# Design review: a nanobody against MarA

A histidine marked the site on the bacterial multiple antibiotic resistance protein MarA, lying on a helix that carried aliphatic side chains before it and a run of acidic ones after it. The binder was a nanobody (VHH), with residues numbered sequentially along each chain. Every structure and binding effect described here was computed, and none was measured.

Target sequence: MSRRNTDAITIHSILDWIEDNLESPLSLEKVSERSGYSKWHLQRMFKKETGHSLGQYIRSRKMTEIAQKAEGK

Starting nanobody: EVQLVESGGGLVQPGGSLRLSCAASGRTSGTISLGWYRQAPGKGRELVAGIRPRVGLIGYADSVKGRFTISRDNAKNTLYLQMNSLRPEDTAVYYCAFRIRRRVGGGSITFEYWGQGTLVTVSS

In silico complex, binder last:
């Protein structure tokens, strides 16, 4: 009943955590554990709110971080 | 460095409207999220409305959905909050915040910038 901010606010908070943890082992499983939502629910919620796959988002962000790290060398 | 200056707060009657502005100065490239937060007396700070530009996400807290609209003017580097149908429970200090990711050494760090706040009082 009083569980909720909107899905958009929830996803906003999850994305902040992801950004703060890009250099750690980070996976959909970790996000699920941290947030308390099942992987399936997270993926549906993220896709609904953003139009993108959460798994692909995490992979893309990690790849961008790796590329920026190599460039900074 | 980044400075955020809020304006537009004030005293307004229930049912009224206010438009808050957050003017950002300094280097804001790399902004990953920006939004409006509020803190009512005796309560914690809560996210009211937020934008994540890269993913195109705009979100509102349930308590303000349909009444508040967040928007951004990139040319003026300014974030807005249009507040309509104001209620006494909207009384709070409103803060804007930007989270900016910057390259630092071999990685990057997220910096969080806040304004000093602007008071909104909704009362007869």
């Amino acid at each position: 009943m009083s569980r909720r901010n909107t899905d958009a606010i929830t996803i906003h908070s999850i994305l902040d955590w992801i950004e703060d943890n890009l250099e750690s082992p980070l996976s959909l499983e970790k996000v699920s554990e941290r947030s308390g939502y099942s992987k399936w629910h997270l993926q549906r919620m993220f896709k609904k709110e953003t139009g993108h796959s959460l798994g692909q988002y995490i992979r893309s962000r990690k790849m961008t971080e790796i590329a920026q790290k190599a460039e900074g060398k | 460095e980044v400075q955020l200056v809020e304006s537009g707060g004030g005293l307004v009657q229930p049912g009224g409207s206010l438009r808050l502005s957050c003017a950002a100065s300094g280097r804001t490239s790399g902004t990953i999220s920006l939004g409006w937060y509020r803190q009512a007396p005796g309560k914690g700070r809560e996210l009211v409305a937020g934008i994540r530009p890269r993913v195109g996400l705009i979100g509102y807290a349930d308590s303000v959905k349909g009444r508040f609209t967040i928007s951004r003017d990139n040319a003026k580097n300014t974030l807005y909050l249009q507040m309509n149908s104001l209620r006494p429970e909207d009384t709070a200090v409103y803060y804007c915040a930007f989270r900016i990711r910057r390259r630092v050494g071999g990685g990057s760090i997220t910096f969080e910038y806040w304004g000093q706040g602007t008071l909104v009082t909704v009362s007869s």

In the starting model, the binder's L47, R52 and L57 surrounded that histidine, the target's H12. Its R99 and R101 reached the target's acidic D16, E19, D20 and E65. Each step swapped binder residues in the template, the best design up to that point.

## 1. I32Y

I32, in CDR1, rested against the target's E19. Carrying I32Y, the binder was predicted to bind better than the starting design, and it became the template.

Tyrosine kept the E19 contact and added a hydrogen bond to D20, which isoleucine's side chain cannot make. The binder's S33 also gained a hydrogen bond to the target's H12, while its R101 settled against E65 and its T110 against E19. The gain may have come from this general tightening as much as from the hydroxyl.

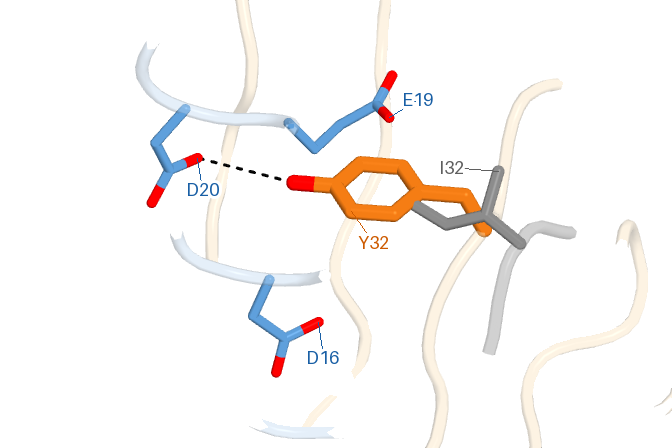
I32Y beside the target's D16, E19 and D20, with the old side chain gray, the new one orange and target residues blue. The close-ups each come from a single predicted structure, whose polar contacts are dashed; only those that persist from model to model count as bonds in the text.

## 2. L34P/R103L

L34, in CDR1, grazed the target's H12. R103, in CDR3, lay against Q68 and hydrogen-bonded to its backbone. With L34P/R103L applied, predicted binding was reduced, and the template stayed.

P34 made no lasting contact. L103 touched Q68 and K69 but lacked the hydrogen bond, and the binder's R101 and T110 lost their recent packing. Proline may have distorted the backbone beside S33, though the swaps were not tested separately.

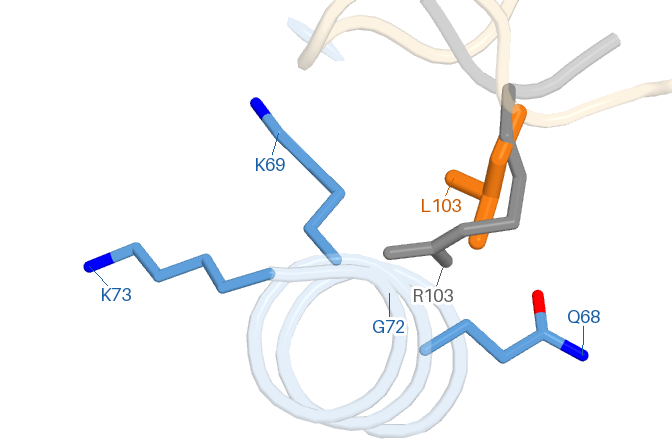
R103L near the target's Q68, K69, G72 and K73.

## 3. S33N/R103G

S33, in CDR1, hydrogen-bonded to the target's H12 and D16, while R103 held Q68 from CDR3. Binding was evaluated for S33N/R103G, which hurt it in the prediction, so both were dropped.

N33 preserved both bonds and added packing against H12, but G103 let go of the target. The binder's R101 and T110 again loosened. A bulkier residue at 33 or a more flexible CDR3 could have been responsible.

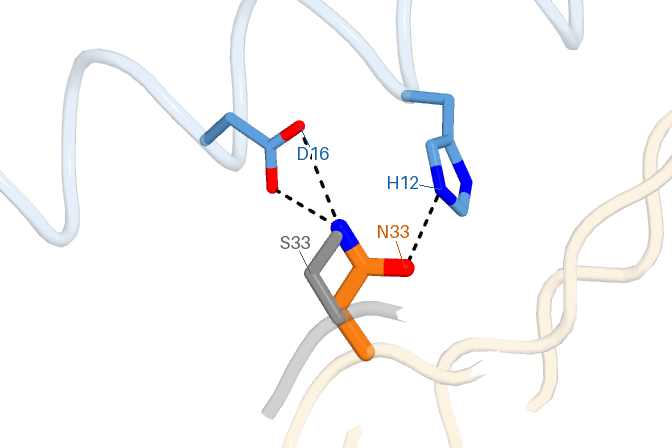
S33N with the target's H12 and D16.

## 4. G50K/L57F

In CDR2, G50 skimmed the target's I9 and H12, and L57 lay against I11 and H12. With G50K/L57F, the binder was expected to bind less avidly, and the template was retained.

K50 formed a salt bridge with D16, and F57 spread onto A8, E49 and T50. However, the binder's S33 lost its bonds to H12 and D16. The larger side chains may have rearranged a well-fitted patch, so that added contacts brought no net benefit.

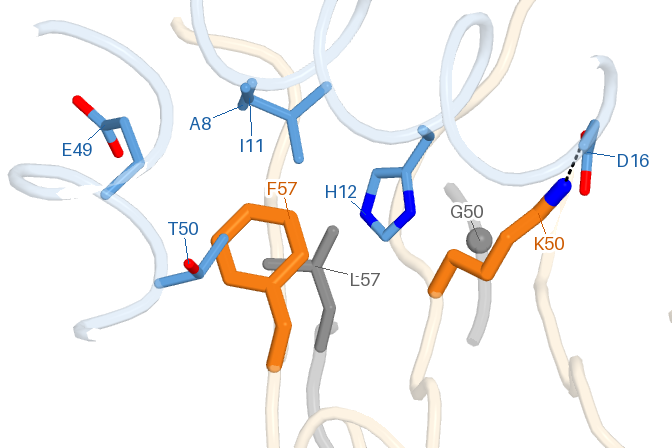
G50K/L57F among the target's A8, I11, H12, D16, E49 and T50.

## 5. S33Y/R52T

S33 bonded to the target's H12 and D16 from CDR1. R52, in CDR2, touched H12 and L15, hydrogen-bonded to the H12 backbone and paired with D16. Our model suggested that S33Y/R52T severely hindered recognition, and the pair was discarded.

The variant could not be placed reliably, so its contacts were unknown. A tyrosine ring may have been too large for the serine's space, but this step alone could not apportion the loss.

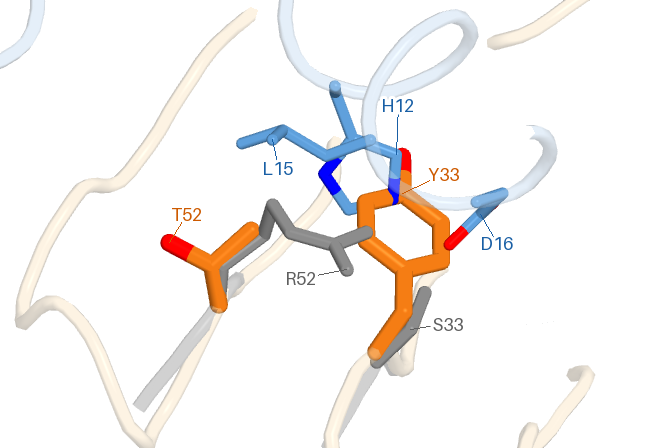
S33Y/R52T overlaid on the template's pose, by the target's H12, L15 and D16.

## 6. S108L

S108, in CDR3, hydrogen-bonded to the target's E65. Carrying S108L, the binder was predicted to bind far worse than the template, which stood.

Leucine still touched E65 but could not bond to it, and the binder's R101 and T110 lost packing against E65 and E19. Covering a carboxylate with hydrocarbon while removing its polar partner probably explained the cost.

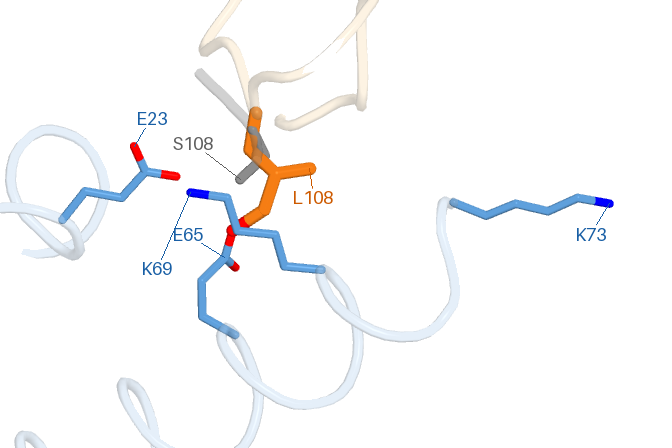
S108L near the target's E23, E65, K69 and K73.

## 7. Y32F/R101N

Y32, in CDR1, touched the target's E19 and bonded to D20. R101, in CDR3, formed salt bridges with E19 and E23, bonded to the E19 backbone and leaned on E65, despite the target's positive R61 nearby. With Y32F/R101N applied, modelled binding fell sharply, and neither swap was kept.

No dependable binding arrangement emerged. The pair removed both a hydroxyl and a long cation from an acidic surface, and the missing charge was a plausible, though unisolated, cause.

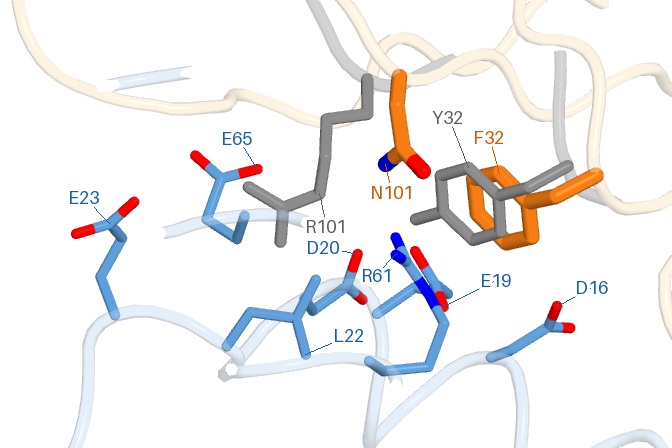
Y32F/R101N facing the target's D16, E19, D20, E23, R61 and E65.

## 8. G59W

G59, in CDR2, only brushed the target's A8 and I9. Binding was evaluated for G59W, which was computed to hurt it, leaving the template unchanged.

Tryptophan reached T10 and I11, but the nanobody shifted on the target, and its framework L47 lost contact with I9. The ring probably needed more room than the original orientation allowed.

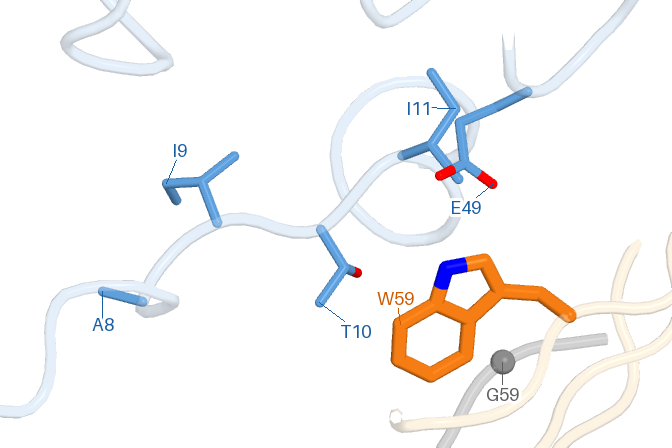
G59W beside the target's A8, I9, T10, I11 and E49.

## 9. R101K

R101, in CDR3, spanned the target's E19, E23 and E65. With R101K, the binder was expected to bind less avidly, so arginine remained.

Lysine kept the interactions with E19 but engaged neither E23 nor E65. Positive charge alone therefore seemed insufficient, probably because arginine's broad guanidinium group can serve several carboxylates at once.

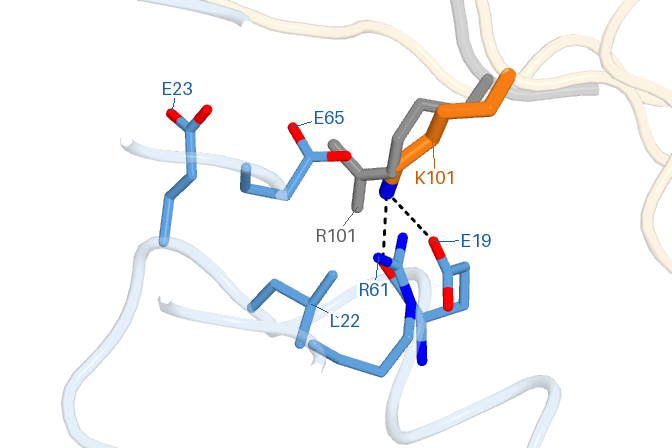
R101K with the target's E19, L22, E23, R61 and E65.

## 10. R99Y

R99, in CDR3, lay against the target's D16 and formed salt bridges with D16 and D20. Our model suggested that R99Y greatly hindered recognition, and it was rejected.

The prediction gave no trustworthy pose. These aspartates sit a helical turn apart, and a neutral ring presumably could not replace a cation bridging them.

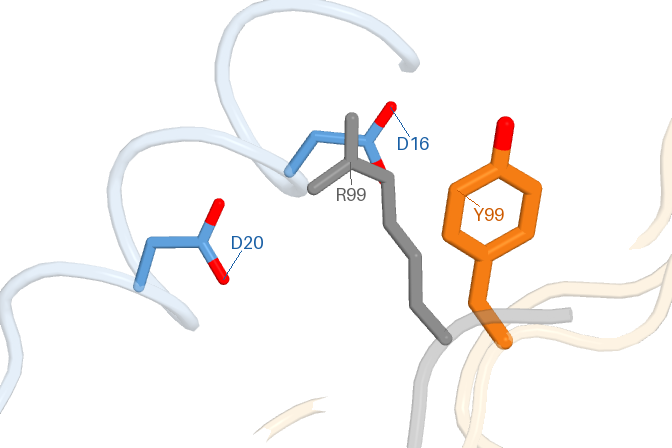
R99Y at the target's D16 and D20.

## 11. Y32T

Y32, in CDR1, covered the target's E19 and bonded to D20. Carrying Y32T, the binder was predicted to bind much like the template, which kept its tyrosine.

Threonine hardly reached E19, and the contacts gained in step 1 disappeared. Meanwhile, the binder's V55 and L57 picked up the target's T50 and E49, perhaps in compensation. The D20 bond thus appeared dispensable, and the contacts did not fully explain why threonine matched tyrosine when isoleucine had not.

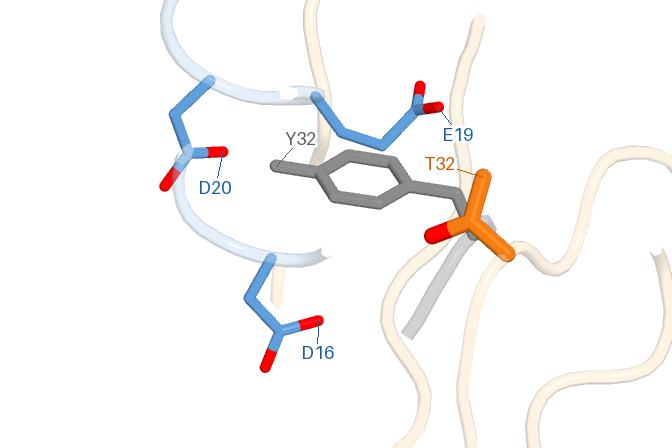
Y32T near the target's D16, E19 and D20.

## 12. S33I/R101S

S33 linked CDR1 to the target's H12 and D16, and R101 linked CDR3 to E19, E23 and E65. With S33I/R101S applied, predicted binding was greatly reduced, and the template was kept.

The complex was too uncertain to show contacts. Isoleucine lacks a hydroxyl, and serine lacks arginine's reach and charge. Either could have mattered, although step 9 had already suggested that position 101 was sensitive.

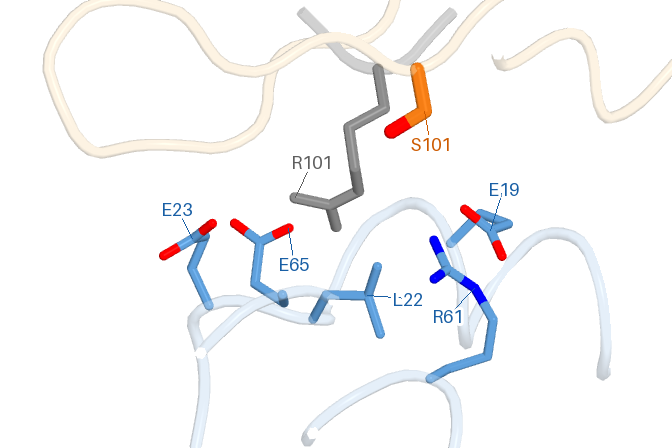
R101S among the target's E19, L22, E23, R61 and E65.

## 13. G50Y/R103D

G50, in CDR2, lightly touched the target's I9 and H12, and R103, in CDR3, bonded to the Q68 backbone. Binding was evaluated for G50Y/R103D, which neither clearly helped nor hurt in the model, and the pair was not adopted.

Y50 nestled against A8 and H12 and bonded to the A8 backbone, while the binder's R54 gained a salt bridge to E19. Against that, D103 sat near the similarly negative E65, and the binder's S33 lost its hydrogen bonds. Gains and losses may have cancelled.

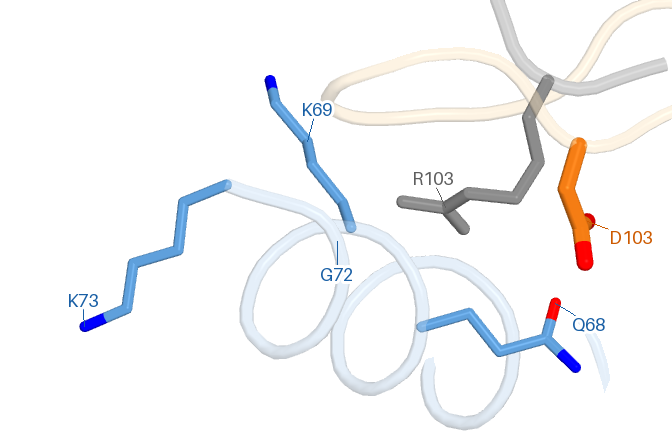
R103D near the target's Q68, K69, G72 and K73.

## 14. L34M/R52T

L34, in CDR1, grazed the target's H12. R52, in CDR2, contacted H12 and L15 and paired with D16. With L34M/R52T, the binder was expected to bind more avidly, and this became the template.

M34 remained marginal. T52 gave up the salt bridge and the bond to the H12 backbone but still fitted against H12 and L15. The binder's R54 now touched the target's Y57, and its V55 touched T50 and H52. A shorter side chain may have let CDR2 settle closer, though neither swap was tested alone. Since R52T was tolerated here, S33Y became the likelier cause of the loss in step 5.

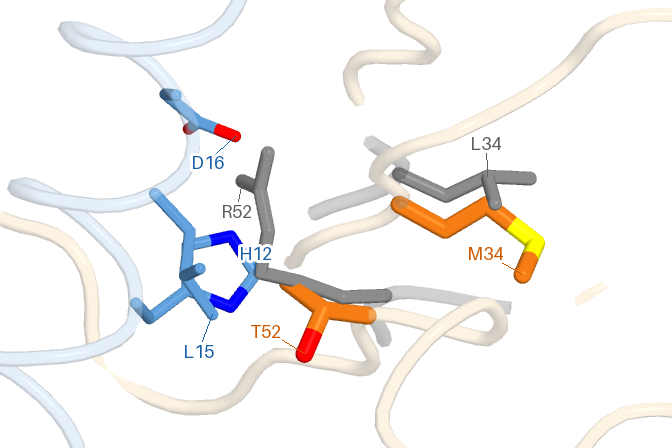
L34M/R52T by the target's H12, L15 and D16.

## 15. E112Q

E112, in CDR3, had no persistent contact with the target. Our model suggested that E112Q made little difference to recognition, and it was not carried forward.

Glutamine likewise stayed clear, and only the contact between the binder's V55 and the target's H52 was lost. The charge was probably too remote to matter.

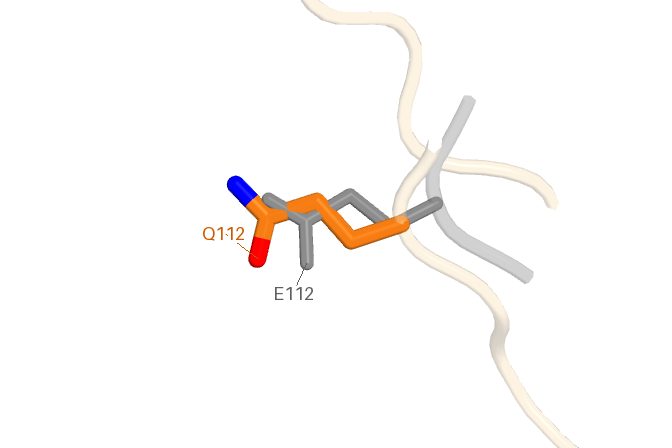
E112Q, with no target residue close enough to be drawn.

## 16. R99Y/G106P

In CDR3, R99 bridged the target's D16 and D20, and G106 skirted Q68, K69 and G72. Carrying R99Y/G106P, the binder was predicted to bind far worse, and the template stood.

No credible pose was found. R99Y alone had done the same in step 10, so little could be learned about the proline.

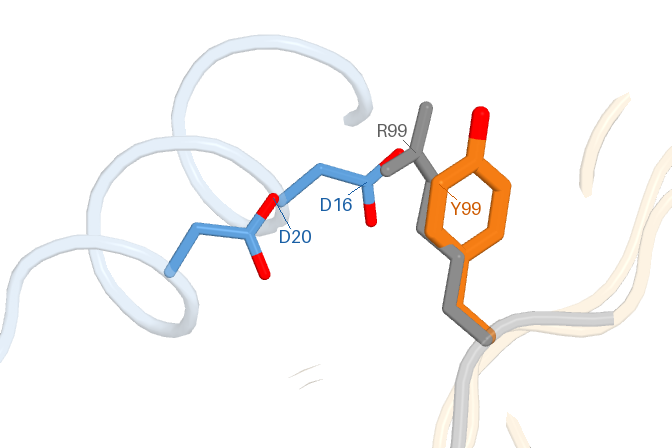
R99Y overlaid on the template's pose, at the target's D16 and D20.

## The resulting design

The best design carried I32Y/L34M/R52T. It was predicted to bind far better than the start, with moderate confidence in its interface.

Final nanobody: EVQLVESGGGLVQPGGSLRLSCAASGRTSGTYSMGWYRQAPGKGRELVAGITPRVGLIGYADSVKGRFTISRDNAKNTLYLQMNSLRPEDTAVYYCAFRIRRRVGGGSITFEYWGQGTLVTVSS

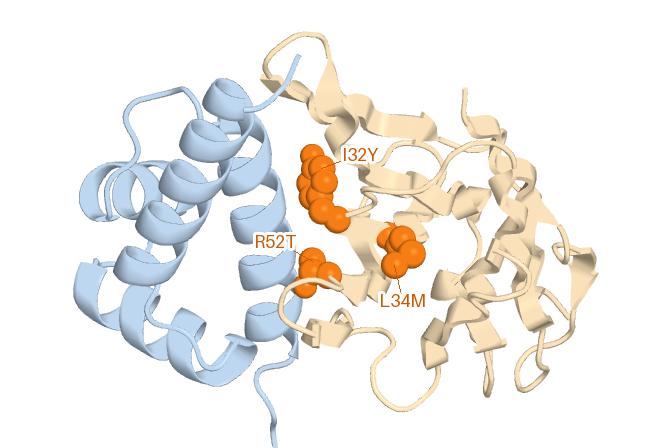
The whole final complex, with MarA pale blue, the nanobody pale orange and side chains that differ from the start as orange spheres.

## What MarA wanted from a binder

The predictions favored long cations and polar partners on the acidic surface. The clearest single-swap evidence supported the binder's R99 against D16 and D20, R101 against E19 and the neighboring glutamates, and S108 against E65. Tyrosine or threonine suited position 32, and the small S33 was never bettered, although it was only changed in pairs.

Around the target's H12, the predictions favored a close fit from the binder's L47, T52 and L57, with R54 and V55 extending to the target's Y57 and T50. T52 was supported only alongside M34. The models argued against replacing R99 with a neutral ring, substituting even lysine for R101, putting leucine at 108 or forcing tryptophan into 59.